Designing a minibinder against a halobacterial class I SAM-dependent methyltransferase

Target methyltransferase sequence: MSRQDEVAHPLVAAVYDWVVPERFLFARHRQYLASGLSGRVLDVGAGTGATFPHLARNGDGCEVHAIEPDPYMRKRASQKAADAGLEVHLRGDRAESLPYVDDAFDAVLSSLVFCTIGDPDAALAEVARVLRPGGELRFLEHVRADGWRASGQELLNPVWNRLAGGCNLERETVERFVCHPDLEVLEIERLEAGIFPAEPIVRGRLRRREGSCVSE

Starting binder, 72 residues: MSHGKFHIELSFTKEFYEKAKDLLYKNKDLILKVEEDDDFYYVYVNLSNAFDPEIFERIVNLFKRLDELADQ

A model of the two together, with the target as the first chain:
Amino acid sequence: MSRQDEVAHPLVAAVYDWVVPERFLFARHRQYLASGLSGRVLDVGAGTGATFPHLARNGDGCEVHAIEPDPYMRKRASQKAADAGLEVHLRGDRAESLPYVDDAFDAVLSSLVFCTIGDPDAALAEVARVLRPGGELRFLEHVRADGWRASGQELLNPVWNRLAGGCNLERETVERFVCHPDLEVLEIERLEAGIFPAEPIVRGRLRRREGSCVSE
Amino acid sequence: MSHGKFHIELSFTKEFYEKAKDLLYKNKDLILKVEEDDDFYYVYVNLSNAFDPEIFERIVNLFKRLDELADQ
Repeated sequence: MSRQDEVAHPLVAAVYDWVVPERFLFARHRQYLASGLSGRVLDVGAGTGATFPHLARNGDGCEVHAIEPDPYMRKRASQKAADAGLEVHLRGDRAESLPYVDDAFDAVLSSLVFCTIGDPDAALAEVARVLRPGGELRFLEHVRADGWRASGQELLNPVWNRLAGGCNLERETVERFVCHPDLEVLEIERLEAGIFPAEPIVRGRLRRREGSCVSE
Repeated sequence: MSHGKFHIELSFTKEFYEKAKDLLYKNKDLILKVEEDDDFYYVYVNLSNAFDPEIFERIVNLFKRLDELADQ
């Protein structure tokens, strides 16, 4: 029992969270994002390319594009793609202004990136724009609200649940996805990541609404 | 809450797990369990004693060594 060091627990956990290599995290969920795709696929916020090995498993039916503004990350992502035998059209643009035409992609993947984007509403509008009607956004994101800690255990959940709605919660990426007028939720699943000091992970698929855009 | 234990779950491809076996064995006292599905091994690193400076340093070094192996 840690009687005298309870204050030090959060600090130690924060240090471990920073030193854990991302490449070893969330593999089953990255496979969820990448599995069974064909056609033109965009990985928004590719980072060091952690999803690329999973995309490579789809074989030659998949044309992969990726966005990563950080040139250091992009260099590592380029090497990761080469190591996986995957050709990736990698660009340094930002998610808030994607360098693609409307309806260009069959799928867009977002892996743990929206919490770092400066204007997530603009980025989501761009994602919806570049997805073709019927195309899919697949995501893996942290729940940024403190509610996961409260709802998961006994300490804070009654107050948090009572505050219901977005005004006392940080605007969560998941709420942005679900509320977007051009996107339809196909599935959403909340998962315990099993990682201290883990935030809950949410993964899901949304479809760009088909509308009557071509049948006019 | 049913988590109970301080840990972190690492995911390794089958190929990488084979490269990491010796390193994991040398640090098996830091490993709670290893699980496997069709695609990955899941290695659970015990953080419960991480406030001991020696254990803390070993865990950080383990993560660094794994990252180095993955770069090879």

The site combines a largely helical surface with the target loop around F196. The binder's first strand makes backbone hydrogen bonds to target F24 and F196. Its second helix covers hydrophobic target residues from V15 to F24 and forms salt bridges with R23, while its third strand meets target A27, R28, Q31 and H54.

All structures and outcomes here are computed predictions, untested by experiment. Each round mutates the working design, meaning the best binder so far.

Round 1. M1Q changes a residue with no steady contact, F6M one resting on target F196, and D67E one touching target P21 and pairing with R23. With these in place, predicted binding is about the same, and the starting design stays. Binder E67 keeps the salt bridge, while M6 only grazes target F196 and P197. Either acid appears to suit position 67.

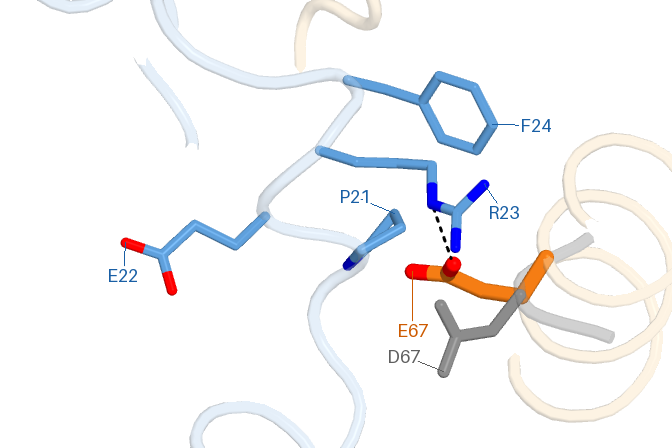
D67E beside target P21, R23 and F24, with the old side chain gray, the new one orange and target residues blue. In every panel, a dashed line is a polar contact in that particular model; the discussion ignores those that don't recur across predictions.

Round 2. E9W replaces the salt-bridge partner of target R28, F40L a ring against target A27, Q31 and H54, and F56I a ring against target V15 and Y16. The predicted consequence is much worse binding. The variant cannot be placed reliably, but losing a charge pair and two aromatic contacts is a plausible cause.

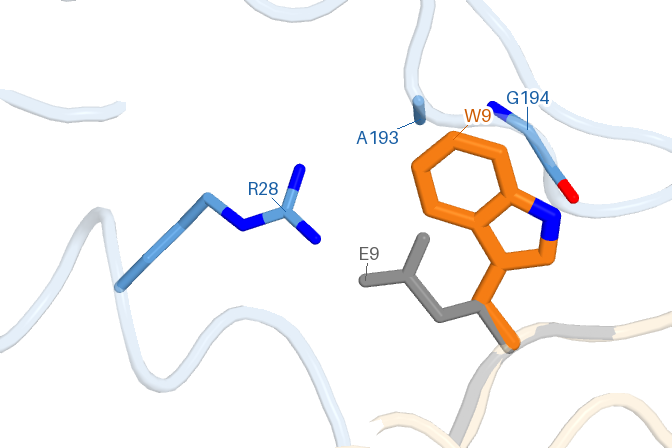
E9W near target R28 and G194, with the variant laid onto the earlier design's pose.

Round 3. E9L and D67Y replace the acids paired with target R28 and R23, and A70E changes an alanine against target R23 and F24. Together they weaken predicted binding. The new contacts are uncertain, though neither leucine nor tyrosine can balance an arginine's charge, which may explain the loss.

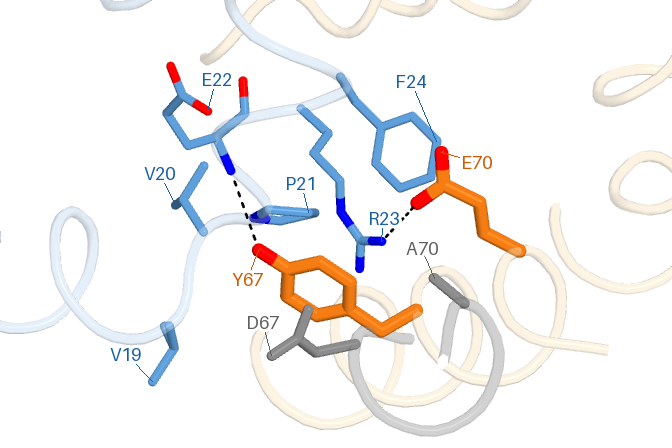
D67Y and A70E beside target P21, R23 and F24.

Round 4. S11P alters a residue whose backbone bonds to target F24, F16Y a ring touching that same residue, and F63M a ring over target V19, V20 and P21. With these mutations, modelled binding is far weaker. No dependable pose emerges. Proline lacks an amide hydrogen and fits strands poorly, making it a suspect.

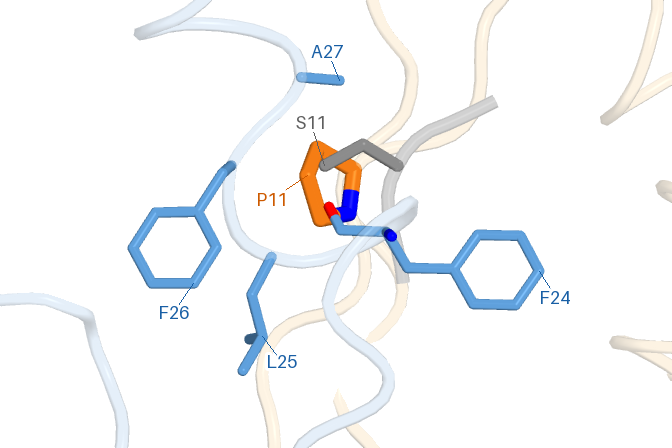
S11P beside target F24, L25 and A27.

Round 5. F16L changes a contact with target F24, A70Y one with target R23 and F24, and D71W a salt bridge to that arginine. The computed result is a large drop in binding. The geometry is unresolved, but two bulky rings may crowd the helix end while a charge pair is lost.

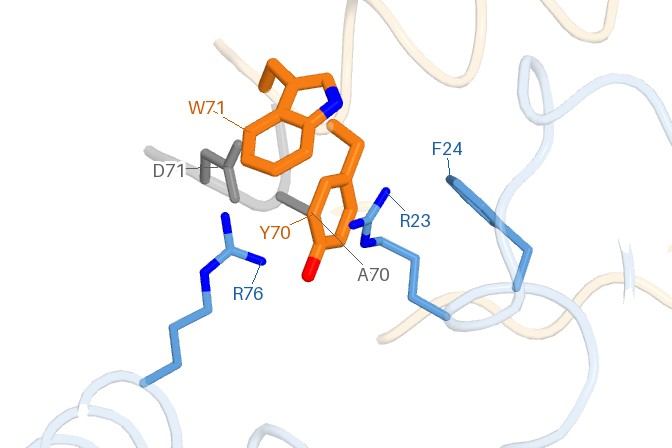
A70Y and D71W near target R23, F24 and R76.

Round 6. I8E replaces a side chain among target V20, L25 and I195. E9M replaces the partner of target R28, which the tyrosine changed by Y44L only brushes. The set weakens predicted binding. There is no trustworthy pose, but putting charge in a hydrophobic patch while removing it beside an arginine is probably costly.

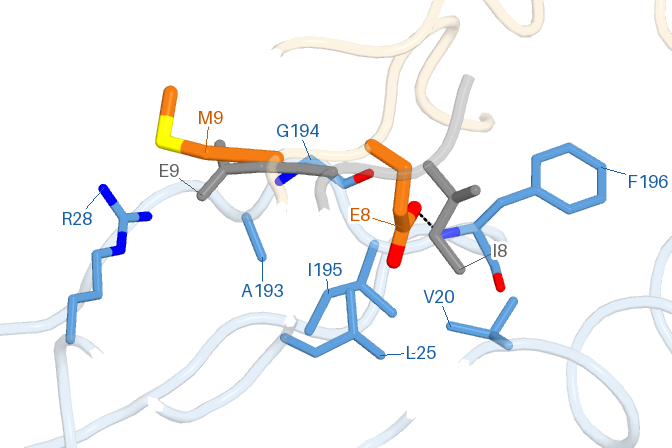
I8E and E9M among target V20, L25, R28 and I195.

Round 7. M1K changes a residue without steady contacts, F12Y a ring on target F24, and A70L the alanine against target R23 and F24. With these in place, expected binding is far weaker. Placement is uncertain; the added hydroxyl and larger leucine may fit poorly around target F24.

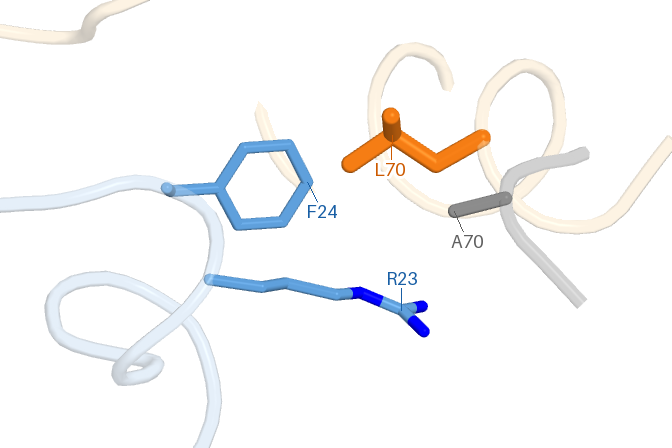
A70L beside target R23 and F24.

Round 8. D39Y replaces a hydrogen-bond partner of target Q31, F40L the ring on target A27, Q31 and H54, and D67M an acid paired with target R23. Here predicted binding worsens. The variant has no reliable pose, so lost polar pairing and reduced packing are only possible explanations.

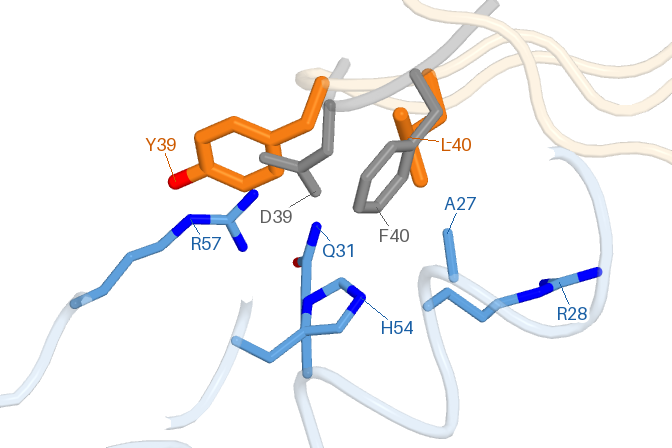
F40L and D39Y near target A27, Q31, H54 and R57.

Round 9. M1N changes the noncontacting first residue, F6M the ring on target F196, and L47Y a loop residue against target Y16. These mutations strengthen predicted binding, and all enter the working design. Binder M6 meets target H9 and P197, while Y47 touches target V12, Y16, I195 and F196 and hydrogen-bonds to the F196 backbone. The rearranged loop contacts may help, but the gain cannot be assigned to any one mutation.

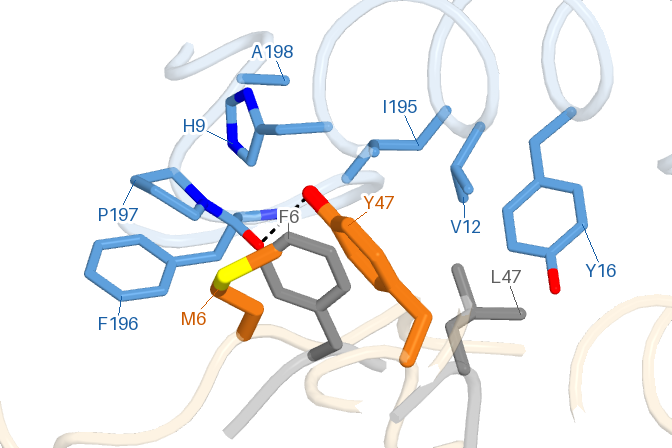
F6M and L47Y among target H9, Y16, F196 and P197.

Round 10. I8Q changes a contact with target Y16 and I195, E9Y a residue bonded to target R28 and G194, and F12V a ring on target F24. With these changes, predicted binding is far weaker. No clear pose results. The strand probably loses both hydrophobic packing and charge pairing.

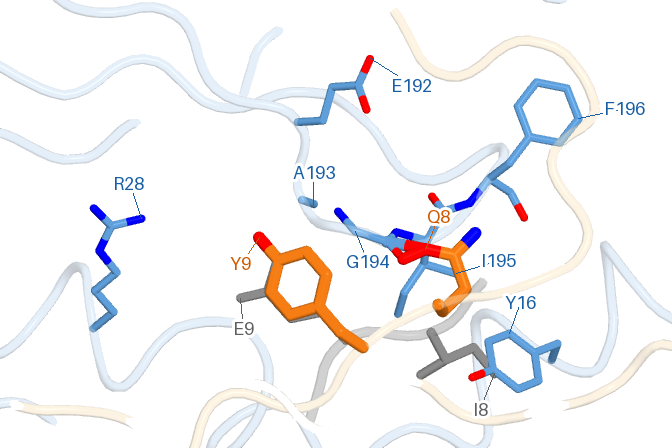
E9Y and I8Q near target Y16, R28, G194 and I195.

Round 11. T13Y and Y25E alter residues without steady target contacts, and D67E lengthens the acid beside target P21 and R23. The predicted effect is improved binding, and all three carry forward. Binder Y13 hydrogen-bonds to target Q31 and H54 and lies against H54 and R57. Binder E15 gains a salt bridge to target R57, while binder D39 loses its links to target Q31 and R57. Binder E67 keeps its salt bridge, as in round 1, so the tyrosine's reach and hydroxyl seem the likelier explanation.

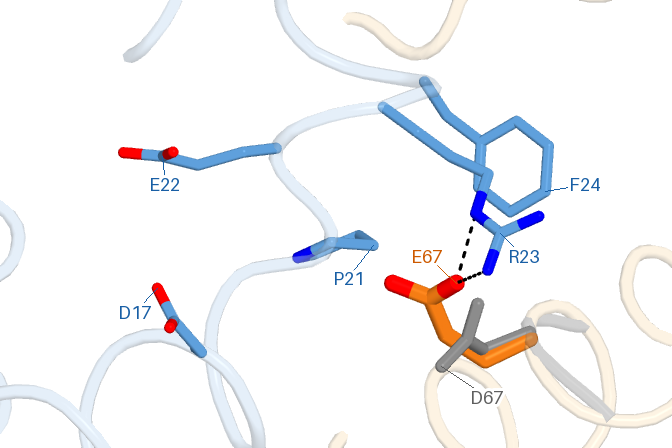
D67E beside target P21 and R23, with the old binder laid onto the new pose.

Round 12. Y13I replaces the ring at target Q31, H54 and R57, F63V the ring on target P21, and E67W an acid paired with target R23. The combination greatly weakens modelled binding. Its contacts cannot be established, but smaller side chains at 13 and 63 may leave gaps, and tryptophan cannot form the salt bridge.

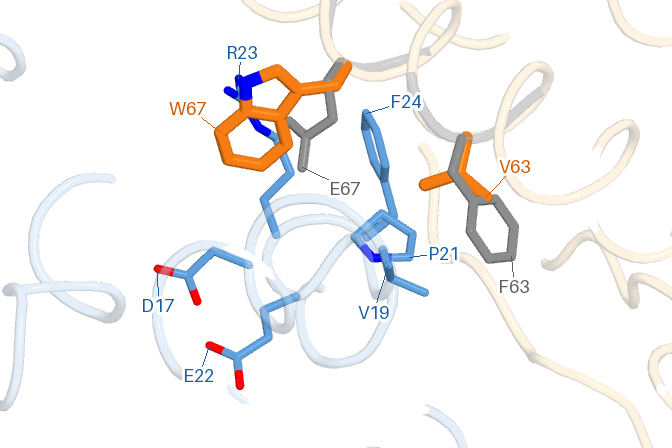
E67W and F63V near target V19, P21 and R23, with the variant laid onto the earlier design's pose.

Round 13. S2H, D39E and I59M all change residues that now lack steady target contacts. With them in place, predicted binding is stronger, and this becomes the working design. Binder H2 grazes target F196, binder E39 grazes target Q31, and binder M59 makes no lasting contact. These contacts do not explain the gain.

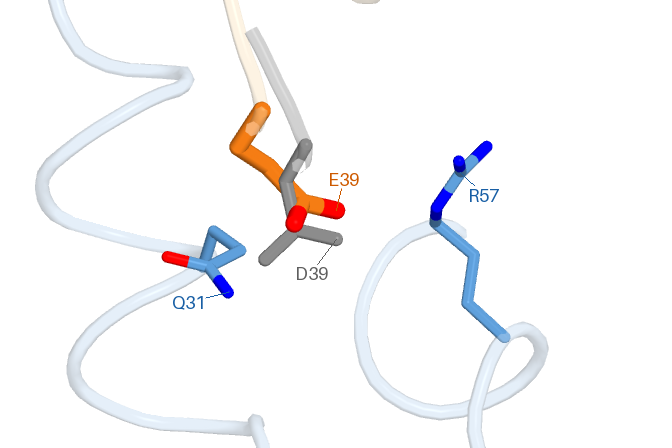
D39E near target Q31 and R57.

Round 14. H7K changes a residue backbone-paired with target F196, F12L a ring on target F24, and Y47L the tyrosine at target Y16, I195 and F196. In the prediction, binding holds, and the working design stays. Binder K7 and L12 preserve the old contacts. Binder L47 loses touch with the target, while I8 gains target L25. Position 7 probably tolerates lysine because its hydrogen bonding uses the backbone.

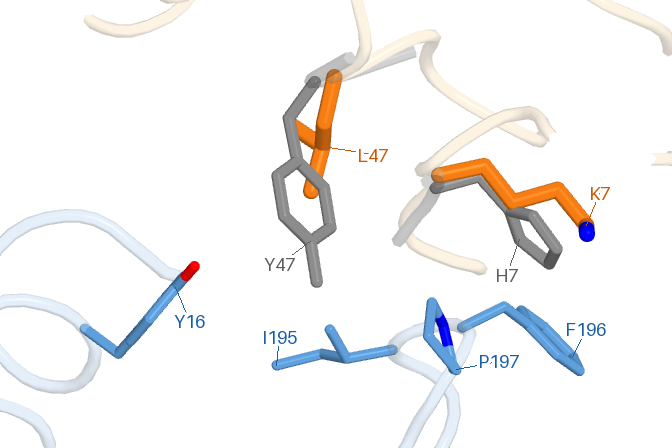
H7K and Y47L near target Y16, I195 and F196.

Round 15. M6W replaces a residue skimming target F196 and P197, F12I the ring on target F24, and F40S the ring across target A27, R28 and Q31. These sharply weaken predicted binding. Binder W6 reaches target H9, V12 and P197, and binder I12 still meets target F24, though A70 no longer does. Binder S40 offers only a hydrogen bond to target Q31, so lost packing may outweigh the added contacts.

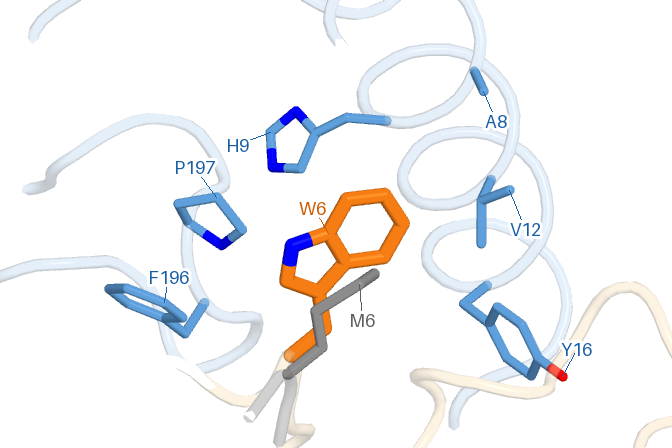
M6W among target H9, V12 and P197.

Round 16. K5E changes a residue brushing target F196, S11A one contacting target F24 and R28, and Y47L the tyrosine at target Y16, I195 and F196. With these in place, computed binding is about the same, and none is kept. Binder A11 retains the backbone bond to target F24, while L47 makes only faint contact. As in round 14, the tyrosine appears dispensable.

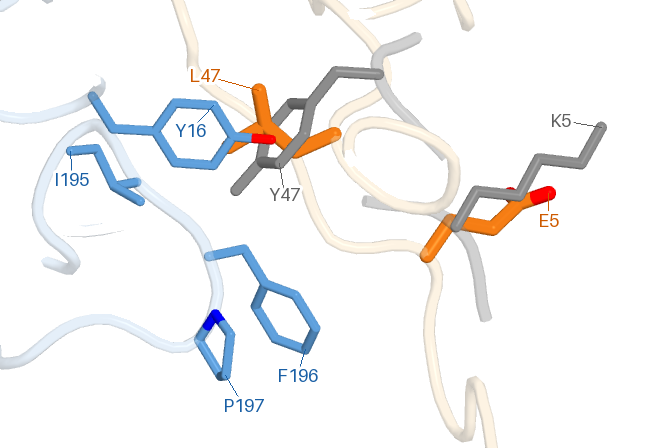
Y47L and K5E near target Y16, I195 and F196.

The best design comes from round 13 and is predicted to bind far better than the start. It carries M1N, S2H, F6M, T13Y, Y25E, D39E, L47Y, I59M and D67E.

Final sequence: NHHGKMHIELSFYKEFYEKAKDLLEKNKDLILKVEEDDEFYYVYVNYSNAFDPEIFERMVNLFKRLEELADQ

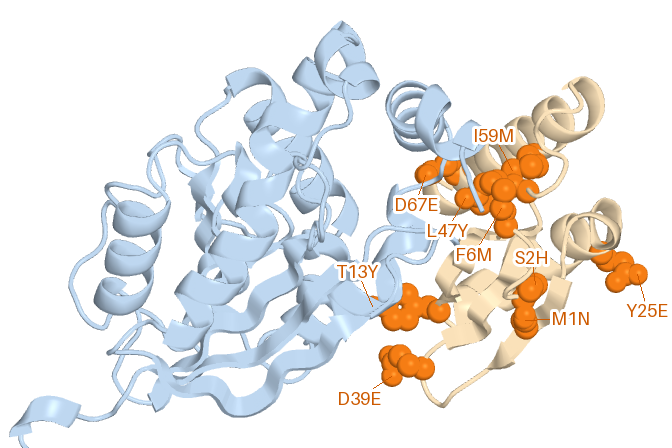
The final complex, with the target pale blue, the binder pale orange and side chains that differ from the start as orange spheres.

The predictions favor a binder strand whose backbone at positions 7, 9 and 11 bonds to target F196, G194 and F24. They favor hydrophobic side chains at binder 8, 10, 12, 16, 56, 63 and 66, covering target V15 to F24 and I195. Acids at binder 9, 15, 67 and 71 complement target R28, R57 and R23. Binder Y13 and F40 supply aromatic packing around target Q31, and a small alanine suits binder 70. Lysine at 7, alanine at 11 and leucine at 12 or 47 appear tolerated.

The predictions disfavor combinations that remove the arginine-facing acids, put proline in the first strand, make position 8 polar, shrink 40 or 63, or enlarge 70. Because every round combines mutations, each of these preferences remains an inference.